A nanobody against a Leptospira nucleotidyltransferase domain protein

Target sequence, possibly one domain of the protein: MSVIVFPKRDPFGGMSREELMEKIRFSIRDKAIQAYLFGSIARNEEHAYSDVDLILILNTKVPFLNRPELFPELLALPVELNLFVYTPQEWEKVRNQSKYPGFWKSVFEDMIPLIKNLS

Starting nanobody (VHH): QVQLQESGGGLVQAGGSLRLSCAASGSIAFIVQTDWDRQAPGKQRELVATIPFFGLIDYADSVKGRFTISRDNAKNTVYLQMNSLKPEDTAVYYCNALIFTEDDELGNYWGQGTQVTVSS

This is the structural model for those sequences.
């Protein structure tokens, strides 16, 4: 006498939005200088297949392609994660791109800081 | 050093097609993103299309459904397929890219531009 209701696919890995954000904050604590969420989840426009799009700023000598390995707890989250890790110097060059129409302008308009006491 | 070289521009009748290429060469470790921009006479430069390494391809509203950006990673080349061209697509088209060099330095690079002229 029951109806089988299939759950919607869930870009938050079975967590609430707030629970996911807190897990991300915990995973980057003491490692990242700044962090931003962007993309459809930051705009509250997510759908079942949305990725979690995350920018981290930190000082490192690790080559760009290897930097996600600095955050194994993030990589272990049950979500589709796009992780972009920049040094502050690199981030300044990316910020300069946001002055022109394009991808980075959109990112800077929509991004949400995860570490609230940064300038 | 890194160089971007554009090709494929020219004169075409309205309704026609062109394919632009942006070939990157030099000390390239990783291309983060490539954009096509355009600038018509007397107008500001505007984004046409973007293809990031991670994330979604995007287009200006004025070209959606007519233009397609694509990438050949083996050749470090990005393409802009332009179909159903209109006179208002007449502009100098520029590629620009955000690239990590082999020295692990991030930089912005621009090509010289290629003229696209669409006659009615």
């Amino acid at each position: 006498m029951s109806v089988i209701v299939f759950p919607k696919r869930d870009p938050f890995g079975g967590m609430s939005r707030e629970e996911l954000m807190e897990k991300i904050r915990f995973s980057i604590r003491d490692k990242a200088i700044q962090a931003y969420l962007f993309g459809s989840i930051a705009r509250n426009e997510e759908h079942a297949y949305s990725d979690v799009d995350l920018i981290l700023i930190l000082n490192t000598k690790v080559p760009f392609l290897n930097r996600p390995e600095l955050f194994p707890e993030l990589l272990a989250l049950p979500v589709e994660l796009n992780l972009f890790v920049y040094t502050p110097q690199e981030w300044e060059k990316v910020r300069n791109q946001s002055k022109y129409p394009g991808f980075w302008k959109s990112v800077f308009e929509d991004m949400i800081p995860l570490i609230k006491n940064l300038s | 050093q890194v160089q971007l070289q554009e090709s494929g521009g020219g004169l075409v009748q309205a309704g026609g097609s062109l394919r632009l290429s942006c070939a990157a060469s030099g000390s390239i470790a990783f291309i983060v993103q490539t954009d096509w921009d355009r600038q018509a006479p007397g107008k500001q430069r505007e984004l046409v299309a973007t293809i990031p390494f991670f994330g979604l391809i995007d287009y200006a509203d004025s070209v959606k459904g007519r233009f397609t950006i694509s990438r050949d990673n083996a050749k470090n080349t990005v393409y802009l397929q332009m179909n159903s061209l209109k006179p208002e697509d007449t502009a100098v088209y520029y590629c620009n890219a955000l690239i990590f060099t082999e020295d692990d330095e991030l930089g912005n690079y621009w090509g010289q531009g290629t003229q696209v002229t669409v006659s009615s």

The site on this nucleotidyltransferase domain protein was rich in aromatic residues. Target Phe64, Leu65, Phe103 and Trp104 lay in helices and Phe84 and Tyr86 in strand structure, while Glu90, Lys93 and Gln97 supplied polar groups. The nanobody engaged the site with all three CDR loops and some framework. Numbering here is sequential along each chain and follows no antibody scheme. All structures and binding effects were computed, not measured, and may be mistaken.

Round 1. N108G removed a CDR3 side chain that rested against target Gln97. The variant scored above the starting design and became the parent sequence. Gly108 only grazed Gln97, so the contacts did not explain the gain; glycine may have eased the loop's backbone geometry.

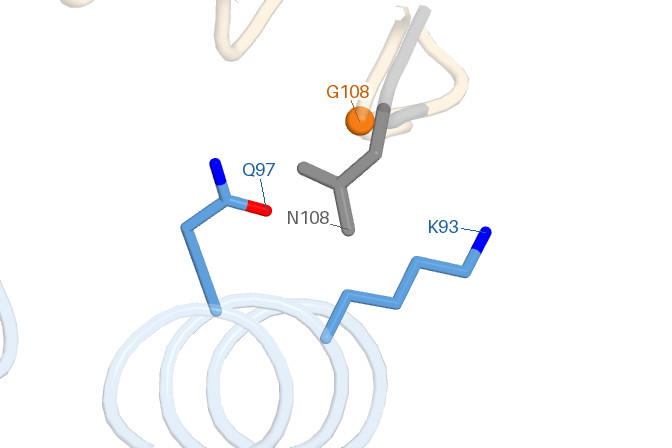
N108G, with the old side chain in gray, the new residue in orange, and target Lys93 and Gln97 in blue. In every panel, a dashed line is a polar contact in that particular model; the discussion ignores those that don't recur across predictions.

Round 2. T50S/L98G trimmed CDR2 Thr50, which touched target Phe103, and CDR3 Leu98, which touched target Trp104. Predicted binding was much weaker, and the pair was dropped. The complex could not be modelled reliably. Lost nonpolar cover over the two rings was a likely cause, though neither swap was tested alone.

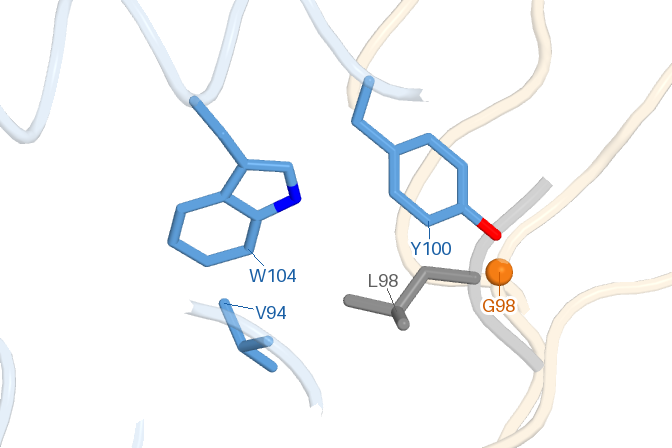
L98G beside target Val94, Tyr100 and Trp104.

Round 3. F30W/L106W enlarged two residues. CDR1 Phe30 lay against target Phe64 and Leu65, while CDR3 Leu106 met target Tyr86, Glu90 and Lys93, with a backbone hydrogen bond to the lysine. The variant came out far behind in the prediction. No dependable binding geometry emerged, perhaps because one or both indole rings were too bulky.

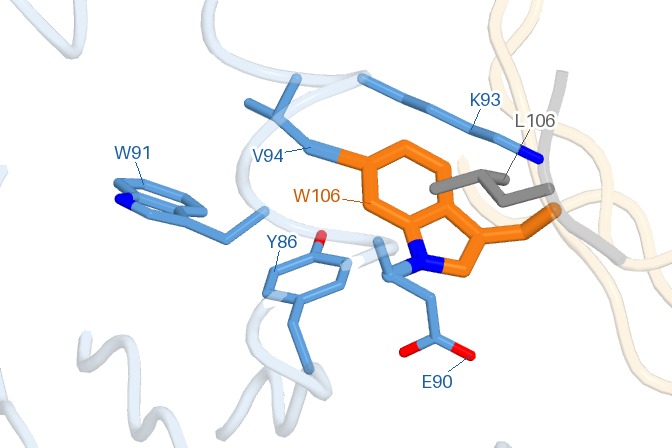
L106W among target Tyr86, Glu90, Trp91, Lys93 and Val94.

Round 4. F30Y/D104Y added a hydroxyl to the ring facing target Phe64 and Leu65 and replaced CDR3 Asp104, which formed a salt bridge with target Arg67 but sat near the like-charged Glu90. The pair was predicted to impair binding. Tyr30 kept both neighbours, whereas Tyr104 found no lasting partner. Either the lost salt bridge or a hydroxyl in nonpolar surroundings could have been responsible.

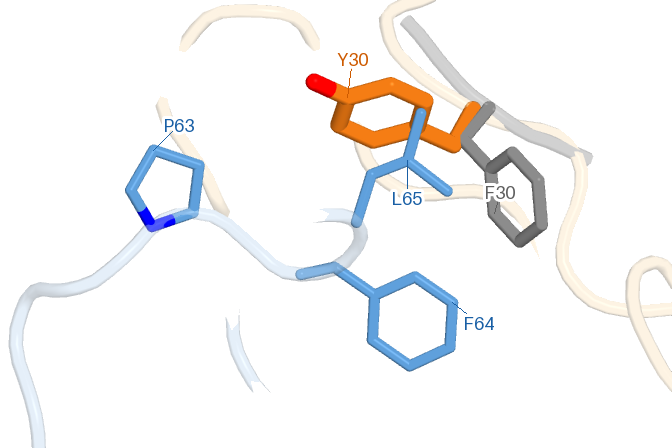
F30Y next to target Pro63, Phe64 and Leu65.

Round 5. F30L/L106S put smaller residues at the CDR1 contact with target Phe64 and Leu65 and the CDR3 contact with target Tyr86, Glu90 and Lys93. It scored far below the parent sequence. The nanobody's placement became uncertain, plausibly because hydrophobic surface was lost at one or both positions.

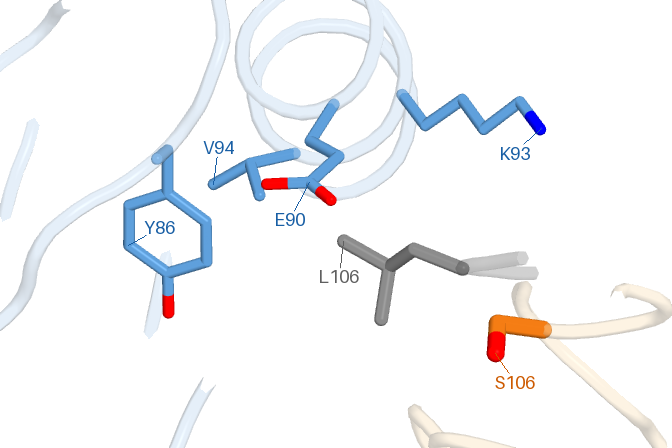
L106S laid onto the earlier design's pose, with target Tyr86, Glu90, Lys93 and Val94.

Round 6. F100I exchanged the CDR3 ring lying against target Phe64 and Glu90 for a branched aliphatic chain. The swap was predicted to be harmful. There was no trustworthy structure to inspect, but isoleucine probably could not match the ring's reach and flat face.

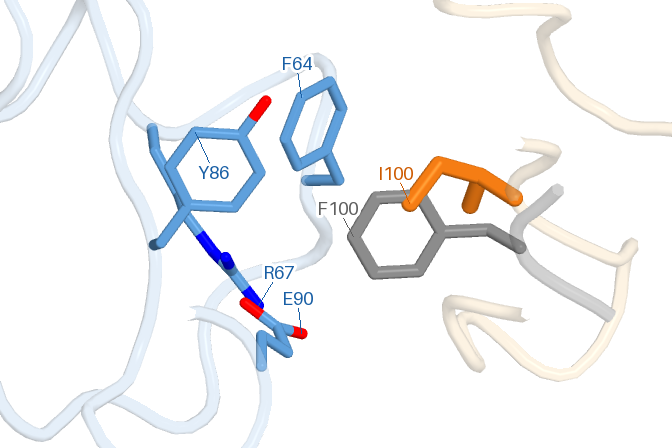
F100I with target Phe64, Arg67, Tyr86 and Glu90.

Round 7. P52W/F100L changed CDR2 Pro52, which touched target Phe103, along with the ring contacting target Phe64 and Glu90. Predicted binding was far weaker, and no clear bound arrangement was found. Crowding by Trp52, loss of the aromatic at binder position 100, or both may have contributed.

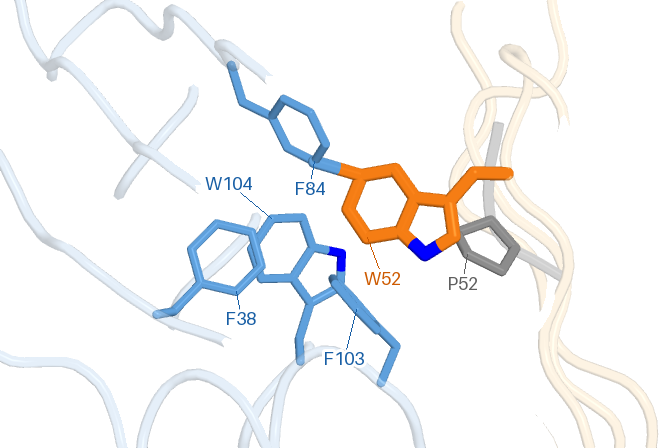
P52W amid target Phe38, Phe84, Phe103 and Trp104.

Round 8. F100Y added a hydroxyl to the same CDR3 ring beside target Phe64 and Glu90. It was predicted to be harmless but no real advance, so Phe100 stayed. Tyr100 preserved both contacts and hydrogen-bonded to Glu90. The new bond may only have repaid the cost of stripping water from the two polar groups.

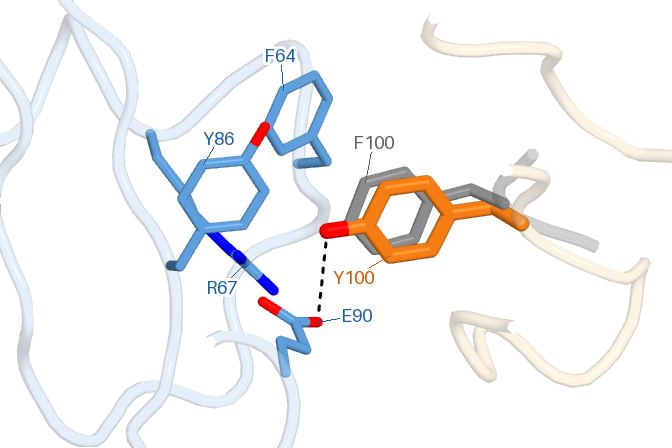
F100Y near target Phe64, Arg67, Tyr86 and Glu90.

Round 9. L106D placed a carboxylate where leucine had nestled against target Tyr86, Glu90 and Lys93. The swap was predicted to impair binding severely, and the model gave no reliable placement. Aspartate likely sacrificed nonpolar packing and may have been repelled by Glu90, despite the nearby lysine.

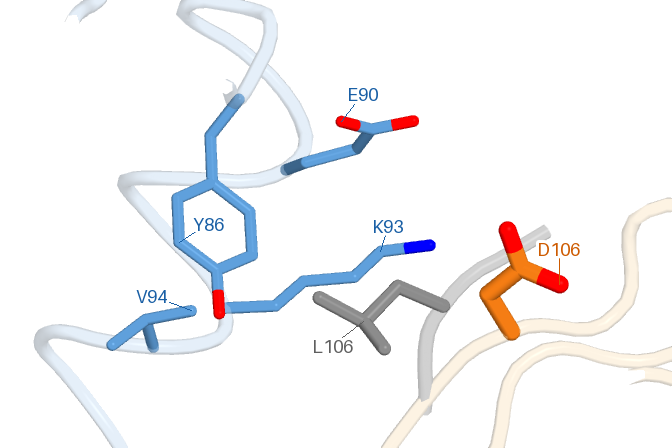
L106D superimposed on the earlier design's pose, with target Tyr86, Glu90, Lys93 and Val94.

Round 10. N96T replaced the CDR3 residue that hydrogen-bonded to target Gln97. It scored below the parent sequence. Its contacts could not be assigned with confidence, but the shorter, branched threonine may have been unable to make that bond.

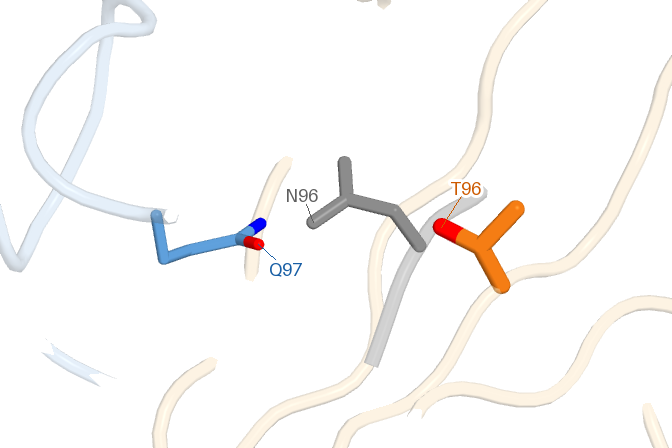
N96T and target Gln97.

Round 11. F30G removed the CDR1 ring from target Phe64 and Leu65. The variant came out behind in the prediction, with no well-defined complex. As the only solitary swap at this position, it suggested that the ring's hydrophobic contact mattered in itself.

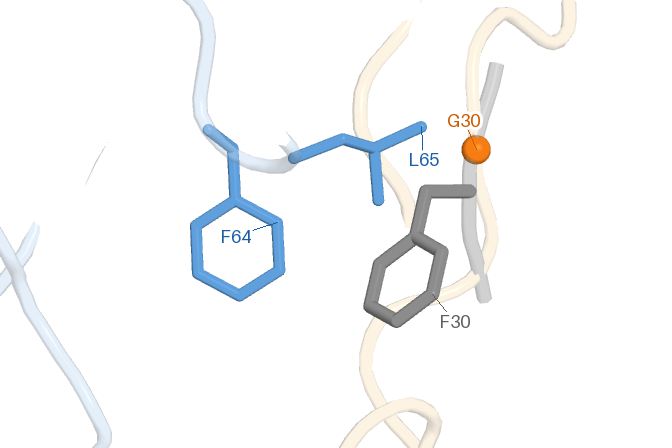
F30G beside target Phe64 and Leu65.

Round 12. Q33N/L56R shortened CDR1 Gln33, which touched target Phe103 and hydrogen-bonded to Trp104, and put a charge at CDR2 Leu56, which had no consistent contact. Predicted binding was much stronger, and both swaps entered the parent sequence. Asn33 retained both interactions, Arg56 sat near the like-charged target Arg43, and binder Thr50 lost touch with Phe103. These contacts did not account for the gain, and neither swap could be credited separately.

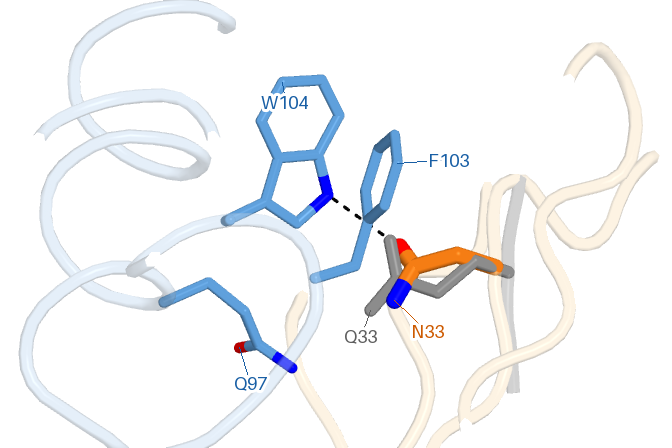
Q33N with target Gln97, Phe103 and Trp104.

Round 13. F100Y was repeated on the new parent sequence, where Phe100 met target Phe64, Tyr86 and Glu90. It scored about level and was not kept. Tyr100 again hydrogen-bonded to Glu90 but no longer contacted Tyr86, and binder Arg56 was no longer close to target Arg43. Once more, the hydroxyl appeared to bring no net benefit.

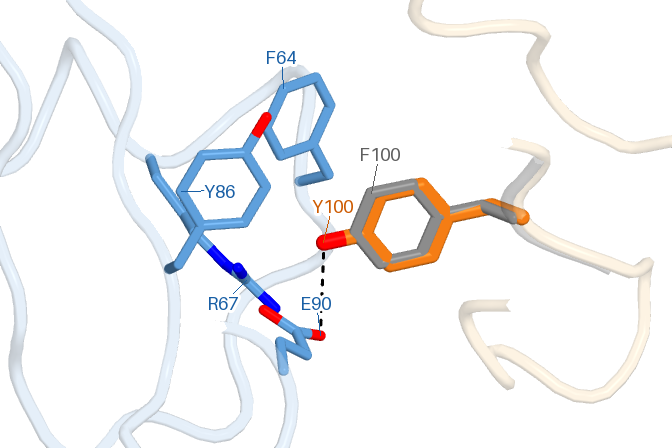
F100Y alongside target Phe64, Arg67, Tyr86 and Glu90.

Round 14. G107L added a side chain to a CDR3 glycine that just brushed target Lys93. Predicted binding was weaker. Leu107 engaged the lysine no more firmly, and framework Trp110 lost its contact with target Gln97. The loop may have needed glycine's small size or flexibility.

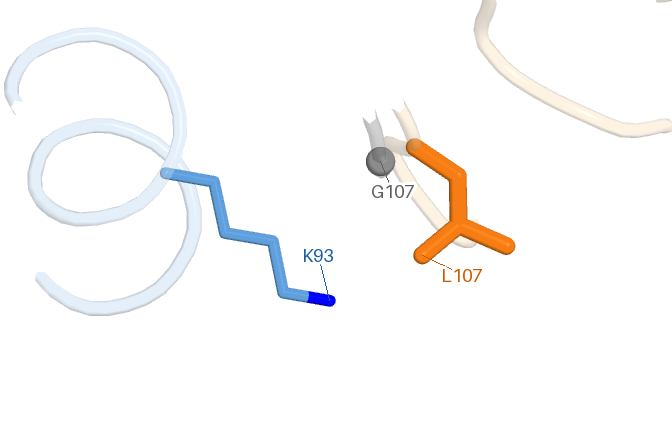
G107L and target Lys93.

Round 15. P52L replaced the CDR2 proline resting on target Phe103. It was predicted to improve binding and was carried forward. Leu52 kept that contact, binder Thr50 regained Phe103, binder Val32 reached target Phe64 and Phe84, and Arg56 left the vicinity of target Arg43. Leucine may have let CDR1 and CDR2 settle more closely onto the aromatic surface.

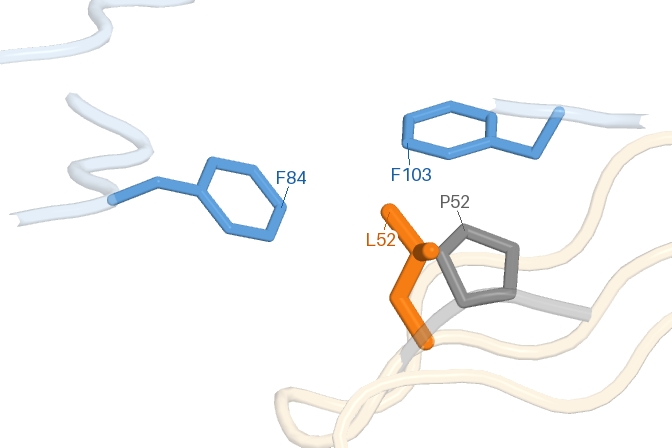
P52L next to target Phe84 and Phe103.

Round 16. N33Y/Y109R changed CDR1 Asn33, hydrogen-bonded to target Trp104, and CDR3 Tyr109, which had no stable partner on the target. The variant scored far below the parent sequence. Tyr33 leaned on Trp104 and bonded instead to target Gln97, while Arg109 remained unengaged. Binder Leu98 gained contact with Gln97, but Asn96 lost its bond to that residue and Leu106 its packing against target Lys93. The larger ring may have disrupted the polar network, though an effect of Arg109 could not be excluded.

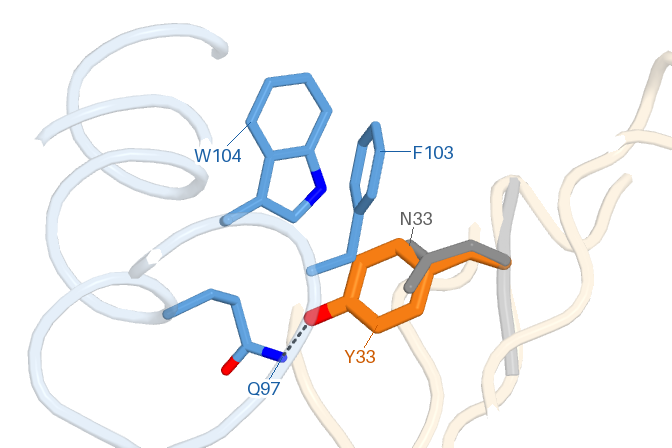
N33Y among target Gln97, Phe103 and Trp104.

The best design, Q33N/P52L/L56R/N108G, came from round 15 and finished far ahead of the start in the prediction, with a confidently modelled interface.

Final sequence: QVQLQESGGGLVQAGGSLRLSCAASGSIAFIVNTDWDRQAPGKQRELVATILFFGRIDYADSVKGRFTISRDNAKNTVYLQMNSLKPEDTAVYYCNALIFTEDDELGGYWGQGTQVTVSS

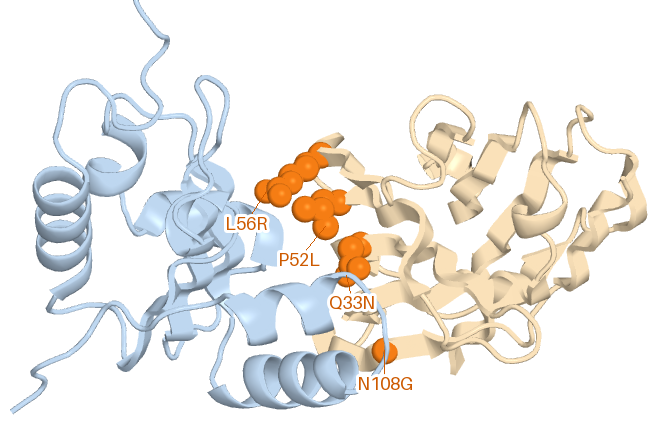
The final complex, with the target pale blue, the binder pale orange and side chains differing from the start as orange spheres.

The predictions favored broad hydrophobic cover of the target's aromatic residues. In the final model, binder Phe30, Val32, Phe53 and Phe100 gathered around target Phe64, and Phe54 met target Phe84. Binder Thr50 and Leu52 covered target Phe103, Leu98 covered Trp104, and Leu106 lay against Tyr86, Glu90 and Lys93. Hydrogen bonds ran from binder Asn33 to target Trp104, Asn96 to Gln97, and Asp35 to the Phe103 backbone. Binder Arg56 formed a salt bridge with target Asp53, although its contribution was never isolated.

On the binder, the predictions preferred phenylalanine at 30, phenylalanine or tyrosine at 100, leucine at 52 and 106, asparagine at 96, glycine at 107 and 108, and Asn33 together with Arg56. They argued against removing the rings at 30 or 100, placing an acid at 106, or adding bulk at 107. Less certainly, because the swaps came in pairs, they also disfavored trimming 50 and 98, tyrosine at 33, and tryptophan at 30, 52 or 106.